A methionine on a β-strand, with a helical phenylalanine for a neighbor, marks out a nonpolar patch on our target, the uncharacterized 11.0 kDa protein from the thcB-thcC intergenic region of Rhodococcus erythropolis. The binder is an antibody Fv. Every structure and binding effect here is a model's prediction, not an experimental finding.

Target: MYRVTIVYNHPADPAAFDEHYSSKHVPLVQQIPSVKRFAAGKCDSLDGNPPSAYALAQLYFESKAEAGQAFASPEGQNAAADVANFASGGVTMLFTDEETVLP

Starting design: VH: EVQLVQSGAEVKKPGASVKVSCKASGYTDTKYFMHWVRQAPGQGLEWIGGIVLNGISIVYRRKFQGRVTMTADTSTSTVYMELSSLRSEDTAVYYCARRDALYFLNVWGQGTLVTVSS VL: DVQVTQSPSSLSASVGDRVTITCRSSQSVQNFNFFNSLSWYLHKPGKAPQLLIYEVDKRASGVPDRFSGSGSGTDFTLTISSLQPEDFATYYCMQDYFGLYTFGQGTKVEIK

Numbering is sequential along each chain. Initially, VL loops cover that patch, around target M93 and F71, while VH loops meet the helix bearing target Q77, N78 and A81. Each design mutates the best so far, the incumbent.

What happens with VH L102Y + VL F98L, in CDR-H3 and CDR-L3?

Result: The predicted effect is negative. VH L102 has no steady partner, but VL F98 lies against target V83, V91 and M93. With both replaced, the model cannot place the antibody confidently.

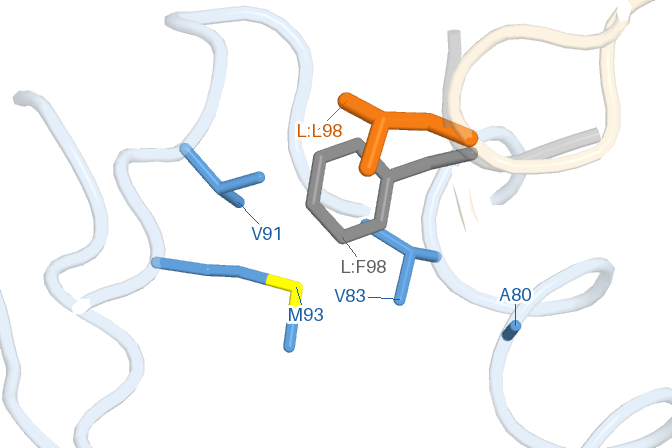
VL F98L by target A80, V83, V91 and M93, with the old side chain gray, the new orange and the target's residues blue. Each close-up shows one of several predicted models, with close polar atoms joined by dashes; only those that persist from model to model count as bonds in the text.

How does VH V59I+Y103L, in CDR-H2 and CDR-H3, fare?

Result: The prediction is essentially unchanged, so the incumbent stays. In a shifted pose, isoleucine firms up a glancing contact with target A81. Leucine gives up tyrosine's hydrogen bond to the target F71 backbone and only grazes Q77. Gains and losses may cancel.

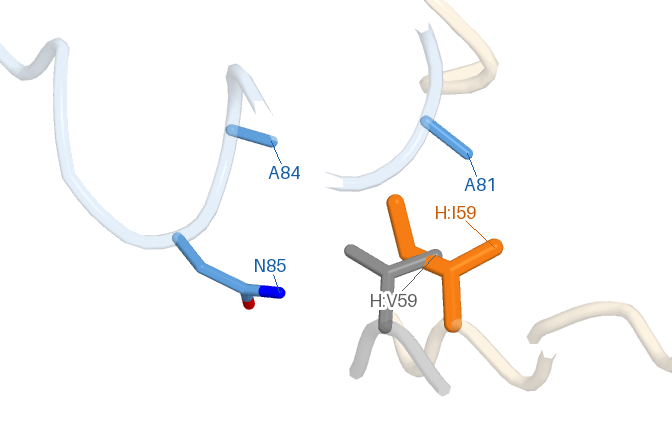
VH V59I by target A81, A84 and N85.

What about larger side chains in CDR-H1 and CDR-H3, VH F33W+L102Y?

Result: The computed effect is neutral, and neither is kept. Tryptophan retains target A81 and hydrogen-bonds to N78, while the tyrosine finds no steady partner. Elsewhere, VH S57 and VL Y97 lose their bonds to the target backbone.

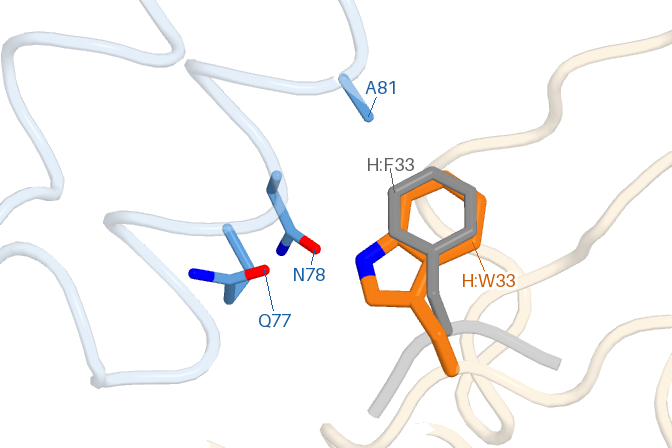
VH F33W near target Q77, N78 and A81.

And smaller side chains, VH F33A+V59S?

Result: This is probably less likely to bind, by the model. No reliable pose emerges. Both original residues lie near target A81, so trimming them may remove nonpolar cover from the helix.

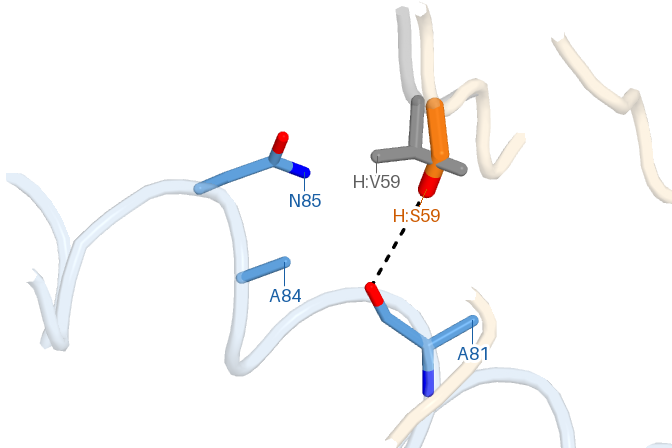
VH V59S by target A81, A84 and N85.

What do isoleucines do in CDR-L1 and CDR-L3, as VL N33I+F98I?

Result: The pair is computed to be unfavorable, with an uncertain pose. VL N33 only brushes target M93, so suspicion falls on exchanging the well-seated VL F98 ring for a branched side chain.

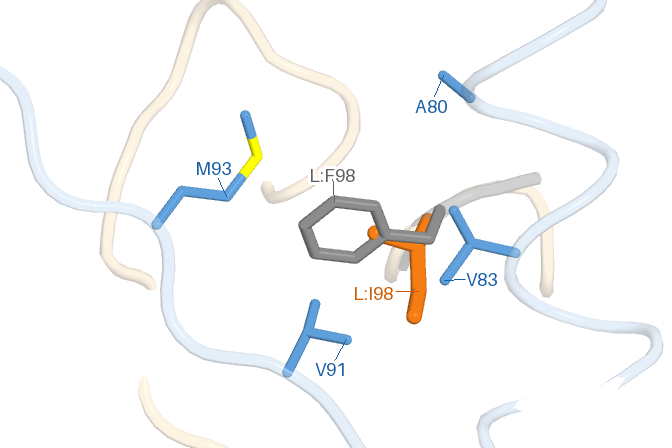
VL F98I among target A80, V83, V91 and M93.

What if the rings become more polar, with VL F35Y+F98H?

Result: The predicted effect is negative, and no dependable placement is found. VL F35, in CDR-L1, normally rests against target F71, G76, A80 and M93. Both phenylalanines thus face nonpolar surfaces, where burying a hydroxyl or an imidazole could be costly.

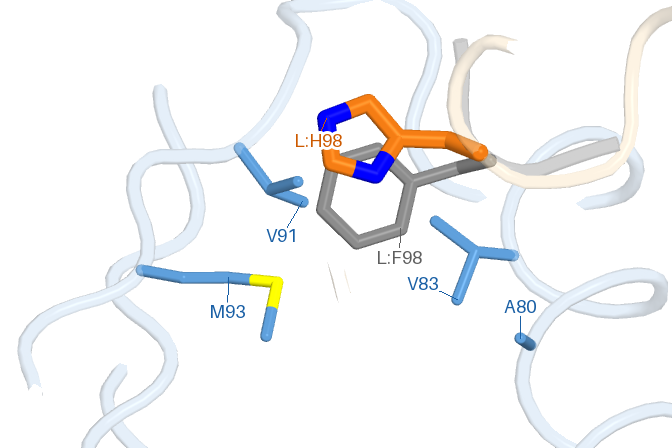
VL F98H among target A80, V83, V91 and M93.

What does VL F98L do alone?

Result: The design is less likely to bind, by the model. This mutation suffices to make the pose uncertain. Leucine is hydrophobic too, which suggests that target V83, V91 and M93 call for phenylalanine's size and flat face.

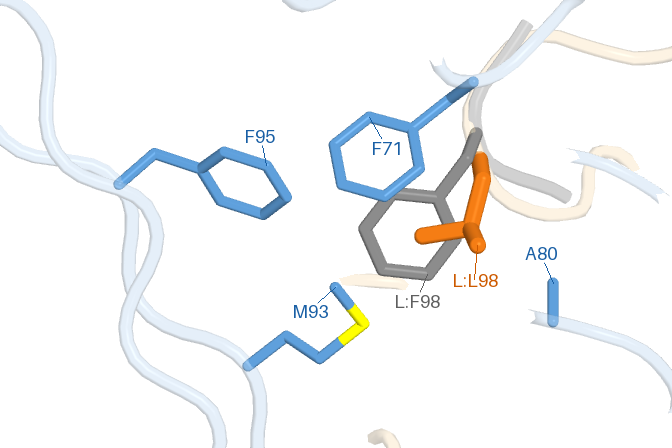
VL F98L with target F71, A80, M93 and F95, the old binder overlaid on the new pose.

And with a CDR-H2 mutation added, VH V52N + VL F98L?

Result: This is computed to be unfavorable. Valine's contact with target N78 could in principle become an amide hydrogen bond, but there is no trustworthy pose to inspect. VL F98L could account for the outcome by itself.

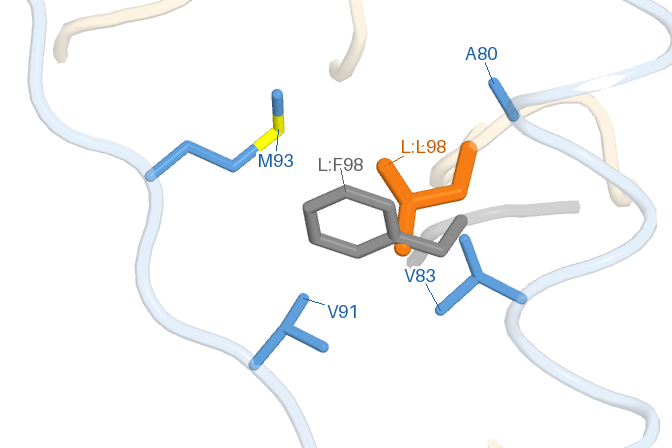
VL F98L by target A80, V83, V91 and M93.

What follows from VH M34I + VL F34P, in CDR-H1 and CDR-L1?

Result: The predicted effect is positive, and this becomes the incumbent. Proline abandons the ring's contacts with target G68, F71 and F95, and VH position 34 has no steady partner before or after. VH L102 gains target A72, while VH S57 loses its bond to target N78. The contacts do not explain the gain; a change in loop shape or stiffness might.

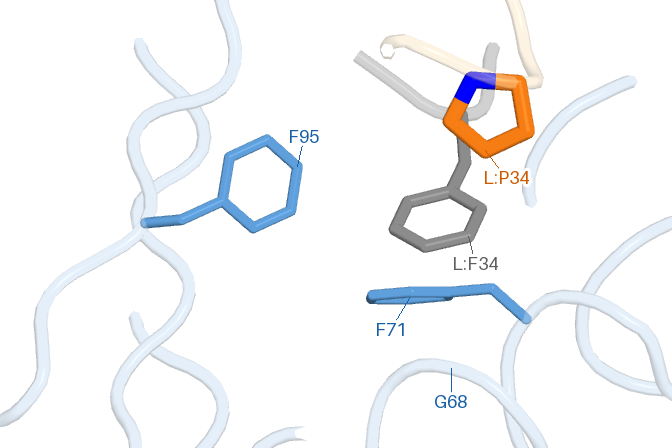
VL F34P near target G68, F71 and F95.

From there, what does VH R99T + VL F35V do in CDR-H3 and CDR-L1?

Result: By the model, binding is less likely. The pose shifts and threonine hydrogen-bonds to target Q77, which arginine only skimmed. Valine keeps target F71 but loses A80 and M93, perhaps being too short to bridge helices and strand.

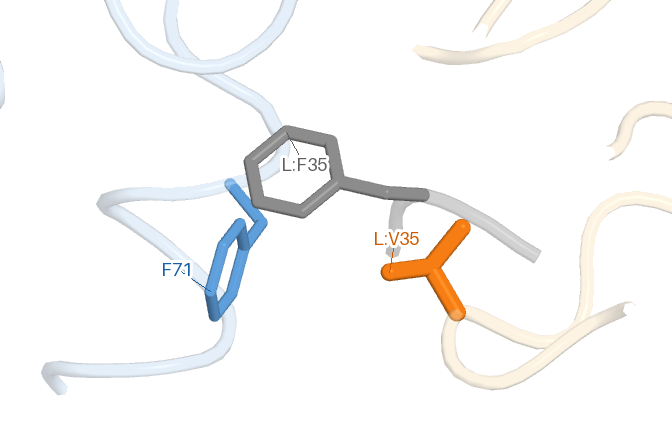
VL F35V with target F71, the old binder overlaid on the new pose.

How about VH D29F+Y32H, both in CDR-H1?

Result: The prediction hardly moves, and the incumbent stays. Neither position steadily touches the target in either form. Indirect changes may balance: VH R99 gains a hydrogen bond to target Q77, for instance, while VH K31 loses its salt bridge to target E75.

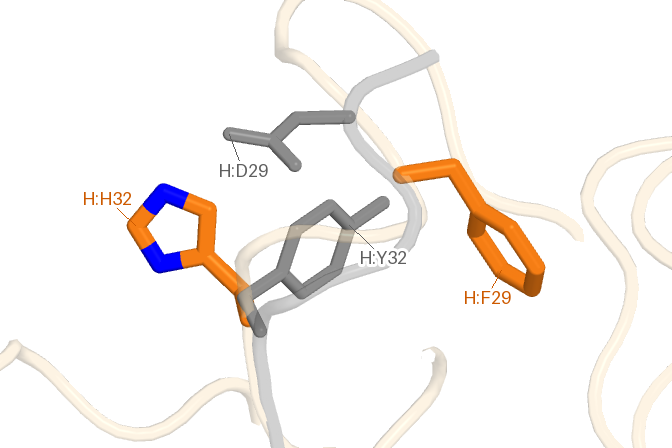
VH D29F+Y32H, the old binder overlaid on the new pose, with no target residue near enough to draw.

What comes of VH I58L + VL Y97M, in CDR-H2 and CDR-L3?

Result: The predicted effect is strongly negative, leaving the pose unresolved. VH I58 only grazes target N85, whereas VL Y97 hydrogen-bonds to the target V91 backbone. Methionine lacks the hydroxyl for that bond, a plausible cause, though the mutations are not separated.

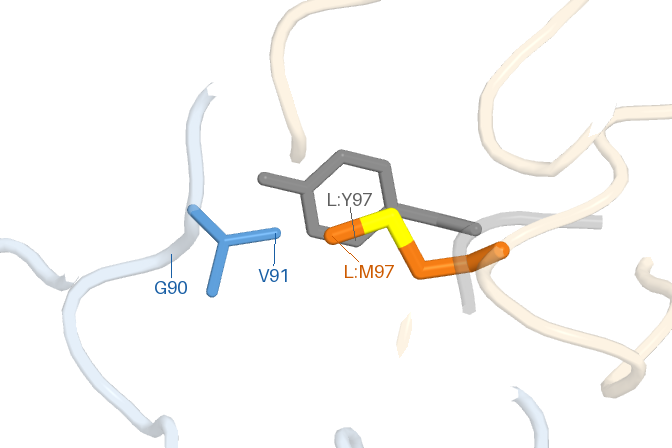
VL Y97M beside target G90 and V91.

How does VL F35L fare on its own?

Result: It is computed to be unfavorable. Leucine still reaches target F71, A80 and M93, but the antibody moves. Despite new contacts elsewhere, VH K31 loses its salt bridge and VH A101 its backbone bond to target Q77. The ring may help set the docking geometry.

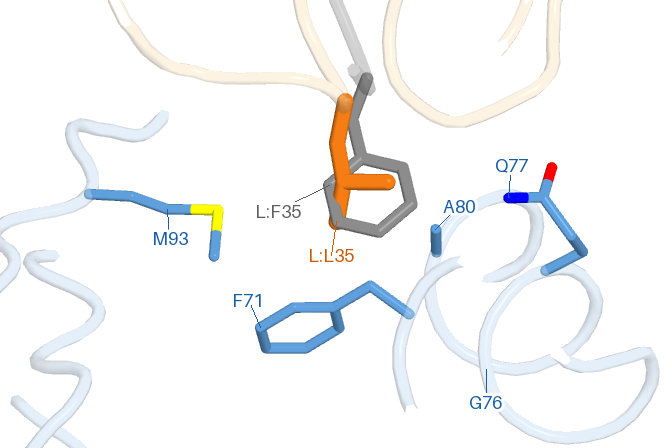
VL F35L among target F71, G76, Q77, A80 and M93.

What does one added methyl group in CDR-H2, VH S57T, do?

Result: The design is more likely to bind, by the model, and becomes the incumbent. Serine brushes target N78; threonine also brushes L28 and D82. VH R99 now hydrogen-bonds to target Q77, and VL F98 bonds backbone to backbone with target A84, though VH L102 leaves target A72. Threonine's branching may steady the loop and adjust the fit.

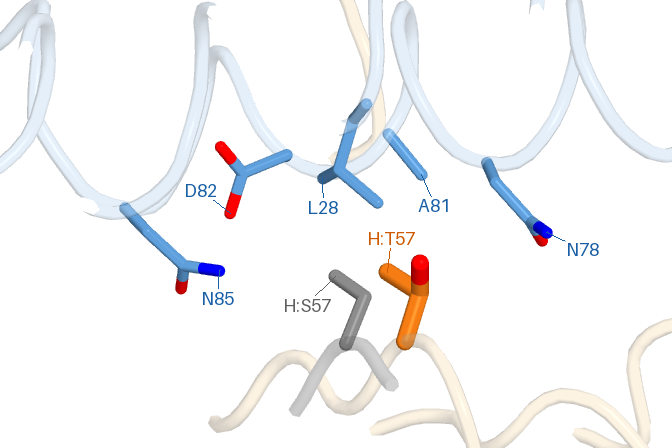
VH S57T near target L28, N78, A81, D82 and N85.

What about VH F33H + VL G99W, in CDR-H1 and CDR-L3?

Result: The pair is computed to be favorable, and both are carried forward. Where glycine made only faint contact, tryptophan covers target A81 and hydrogen-bonds to Q77. Histidine leans on target Q77 rather than A81. VH I56 gains target L28 and a backbone bond to N78, while VH K31 releases target P74 and E75. The new rings may complement each other, but neither can claim sole credit.

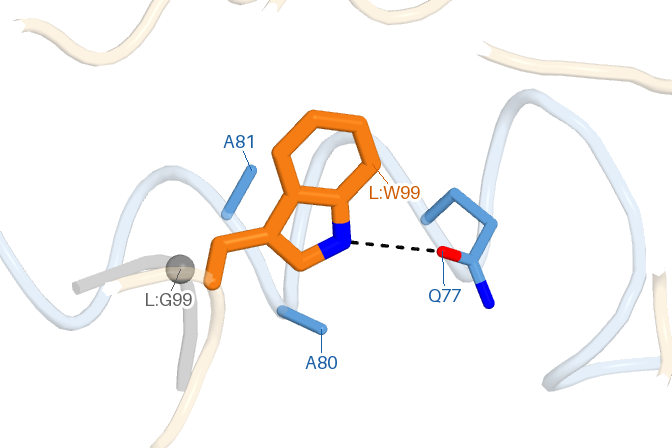
VL G99W by target Q77, A80 and A81.

What if that histidine grows, with VH H33W?

Result: The predicted effect is negative. Tryptophan trades target Q77 for A81, and VH I56 loses its hold on target L28 and N78. Tryptophan here was part of a neutral design earlier, so the preference for histidine may depend on VL W99 already covering target A81.

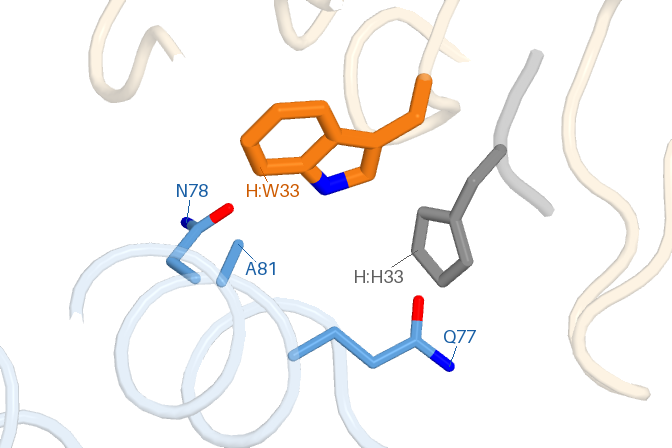
VH H33W near target Q77, N78 and A81.

And the combination VH H33W+V52N?

Result: Binding is less likely, by the model. Asparagine hydrogen-bonds to target N78 but forfeits valine's packing against Q77 and N78. Tryptophan again moves to target A81 and VH I56 again disengages, so the new bond apparently does not compensate.

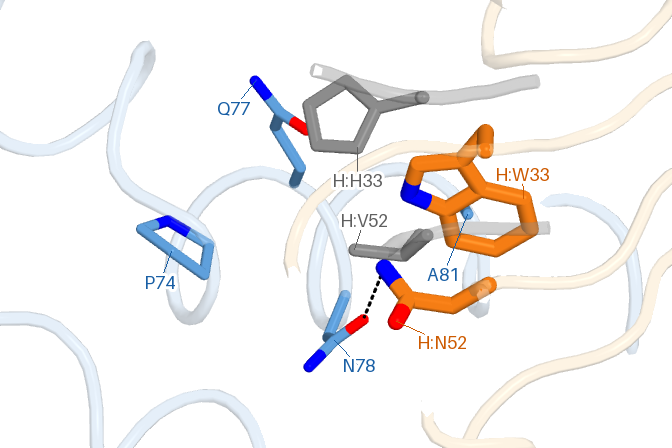
VH H33W+V52N with target P74, Q77, N78 and A81.

How does VH T57I + VL F98L compare?

Result: It is computed to be highly unfavorable. In the incumbent, VH T57 has settled into a hydrogen-bond network with target N78. Isoleucine, lacking the hydroxyl, instead rests against target A81 and D82 in a shifted pose. Leucine keeps target V91 and M93 but misses V83. Both losses may contribute.

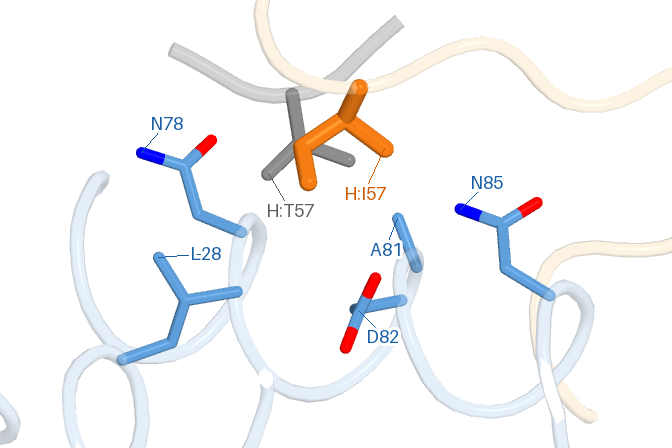
VH T57I near target L28, N78, A81, D82 and N85.

What happens with VH V59M + VL Y97N?

Result: The design is far less likely to bind, by the model, and cannot be placed with confidence. Methionine may crowd target A81, where valine sits, and asparagine is probably too short to reach the target V91 backbone as tyrosine does.

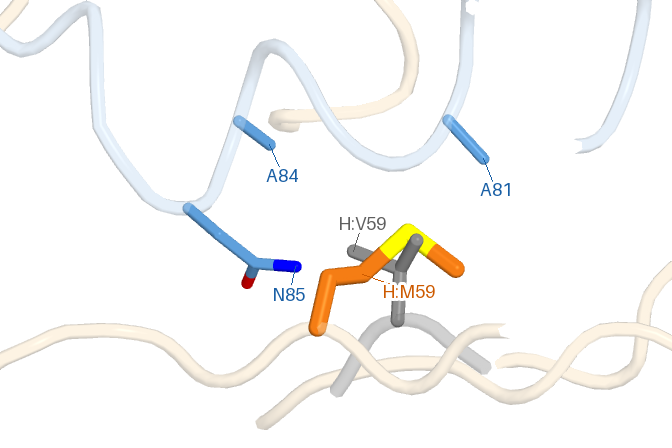
VH V59M by target A81, A84 and N85.

The best design overall carries VH F33H+M34I+S57T and VL F34P+G99W. By the model, it is far more likely to bind than the start, with moderate confidence in its interface.

Final design: VH: EVQLVQSGAEVKKPGASVKVSCKASGYTDTKYHIHWVRQAPGQGLEWIGGIVLNGITIVYRRKFQGRVTMTADTSTSTVYMELSSLRSEDTAVYYCARRDALYFLNVWGQGTLVTVSS VL: DVQVTQSPSSLSASVGDRVTITCRSSQSVQNFNPFNSLSWYLHKPGKAPQLLIYEVDKRASGVPDRFSGSGSGTDFTLTISSLQPEDFATYYCMQDYFWLYTFGQGTKVEIK

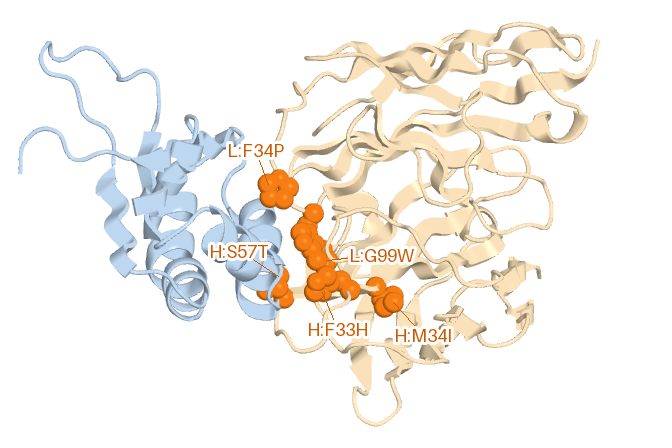
The final complex, target pale blue and binder pale orange, with side chains that differ from the start as orange spheres.

So what does this target want? On the nonpolar patch formed by target F71, A80, V83, V91 and M93, the predictions favor phenylalanine at VL 35 and VL 98; even leucine falls short at each. Alongside, they favor keeping VL Y97 bonded to the strand backbone, although it is only ever replaced together with another residue.

Along the helix bearing target Q77, N78 and A81, they favor side chains that combine packing with hydrogen bonding: threonine at VH 57, and tryptophan at VL 99 paired with a compact histidine at VH 33, supported by nonpolar VH V52, I56 and V59. VH I34 and VL P34 are favored as a pair, without steady contacts of their own.

The predictions argue against smaller or more polar replacements for VL F35 and F98, against giving up the hydroxyls of VL Y97 and VH T57, and against tryptophan at VH 33 once VL W99 is in place.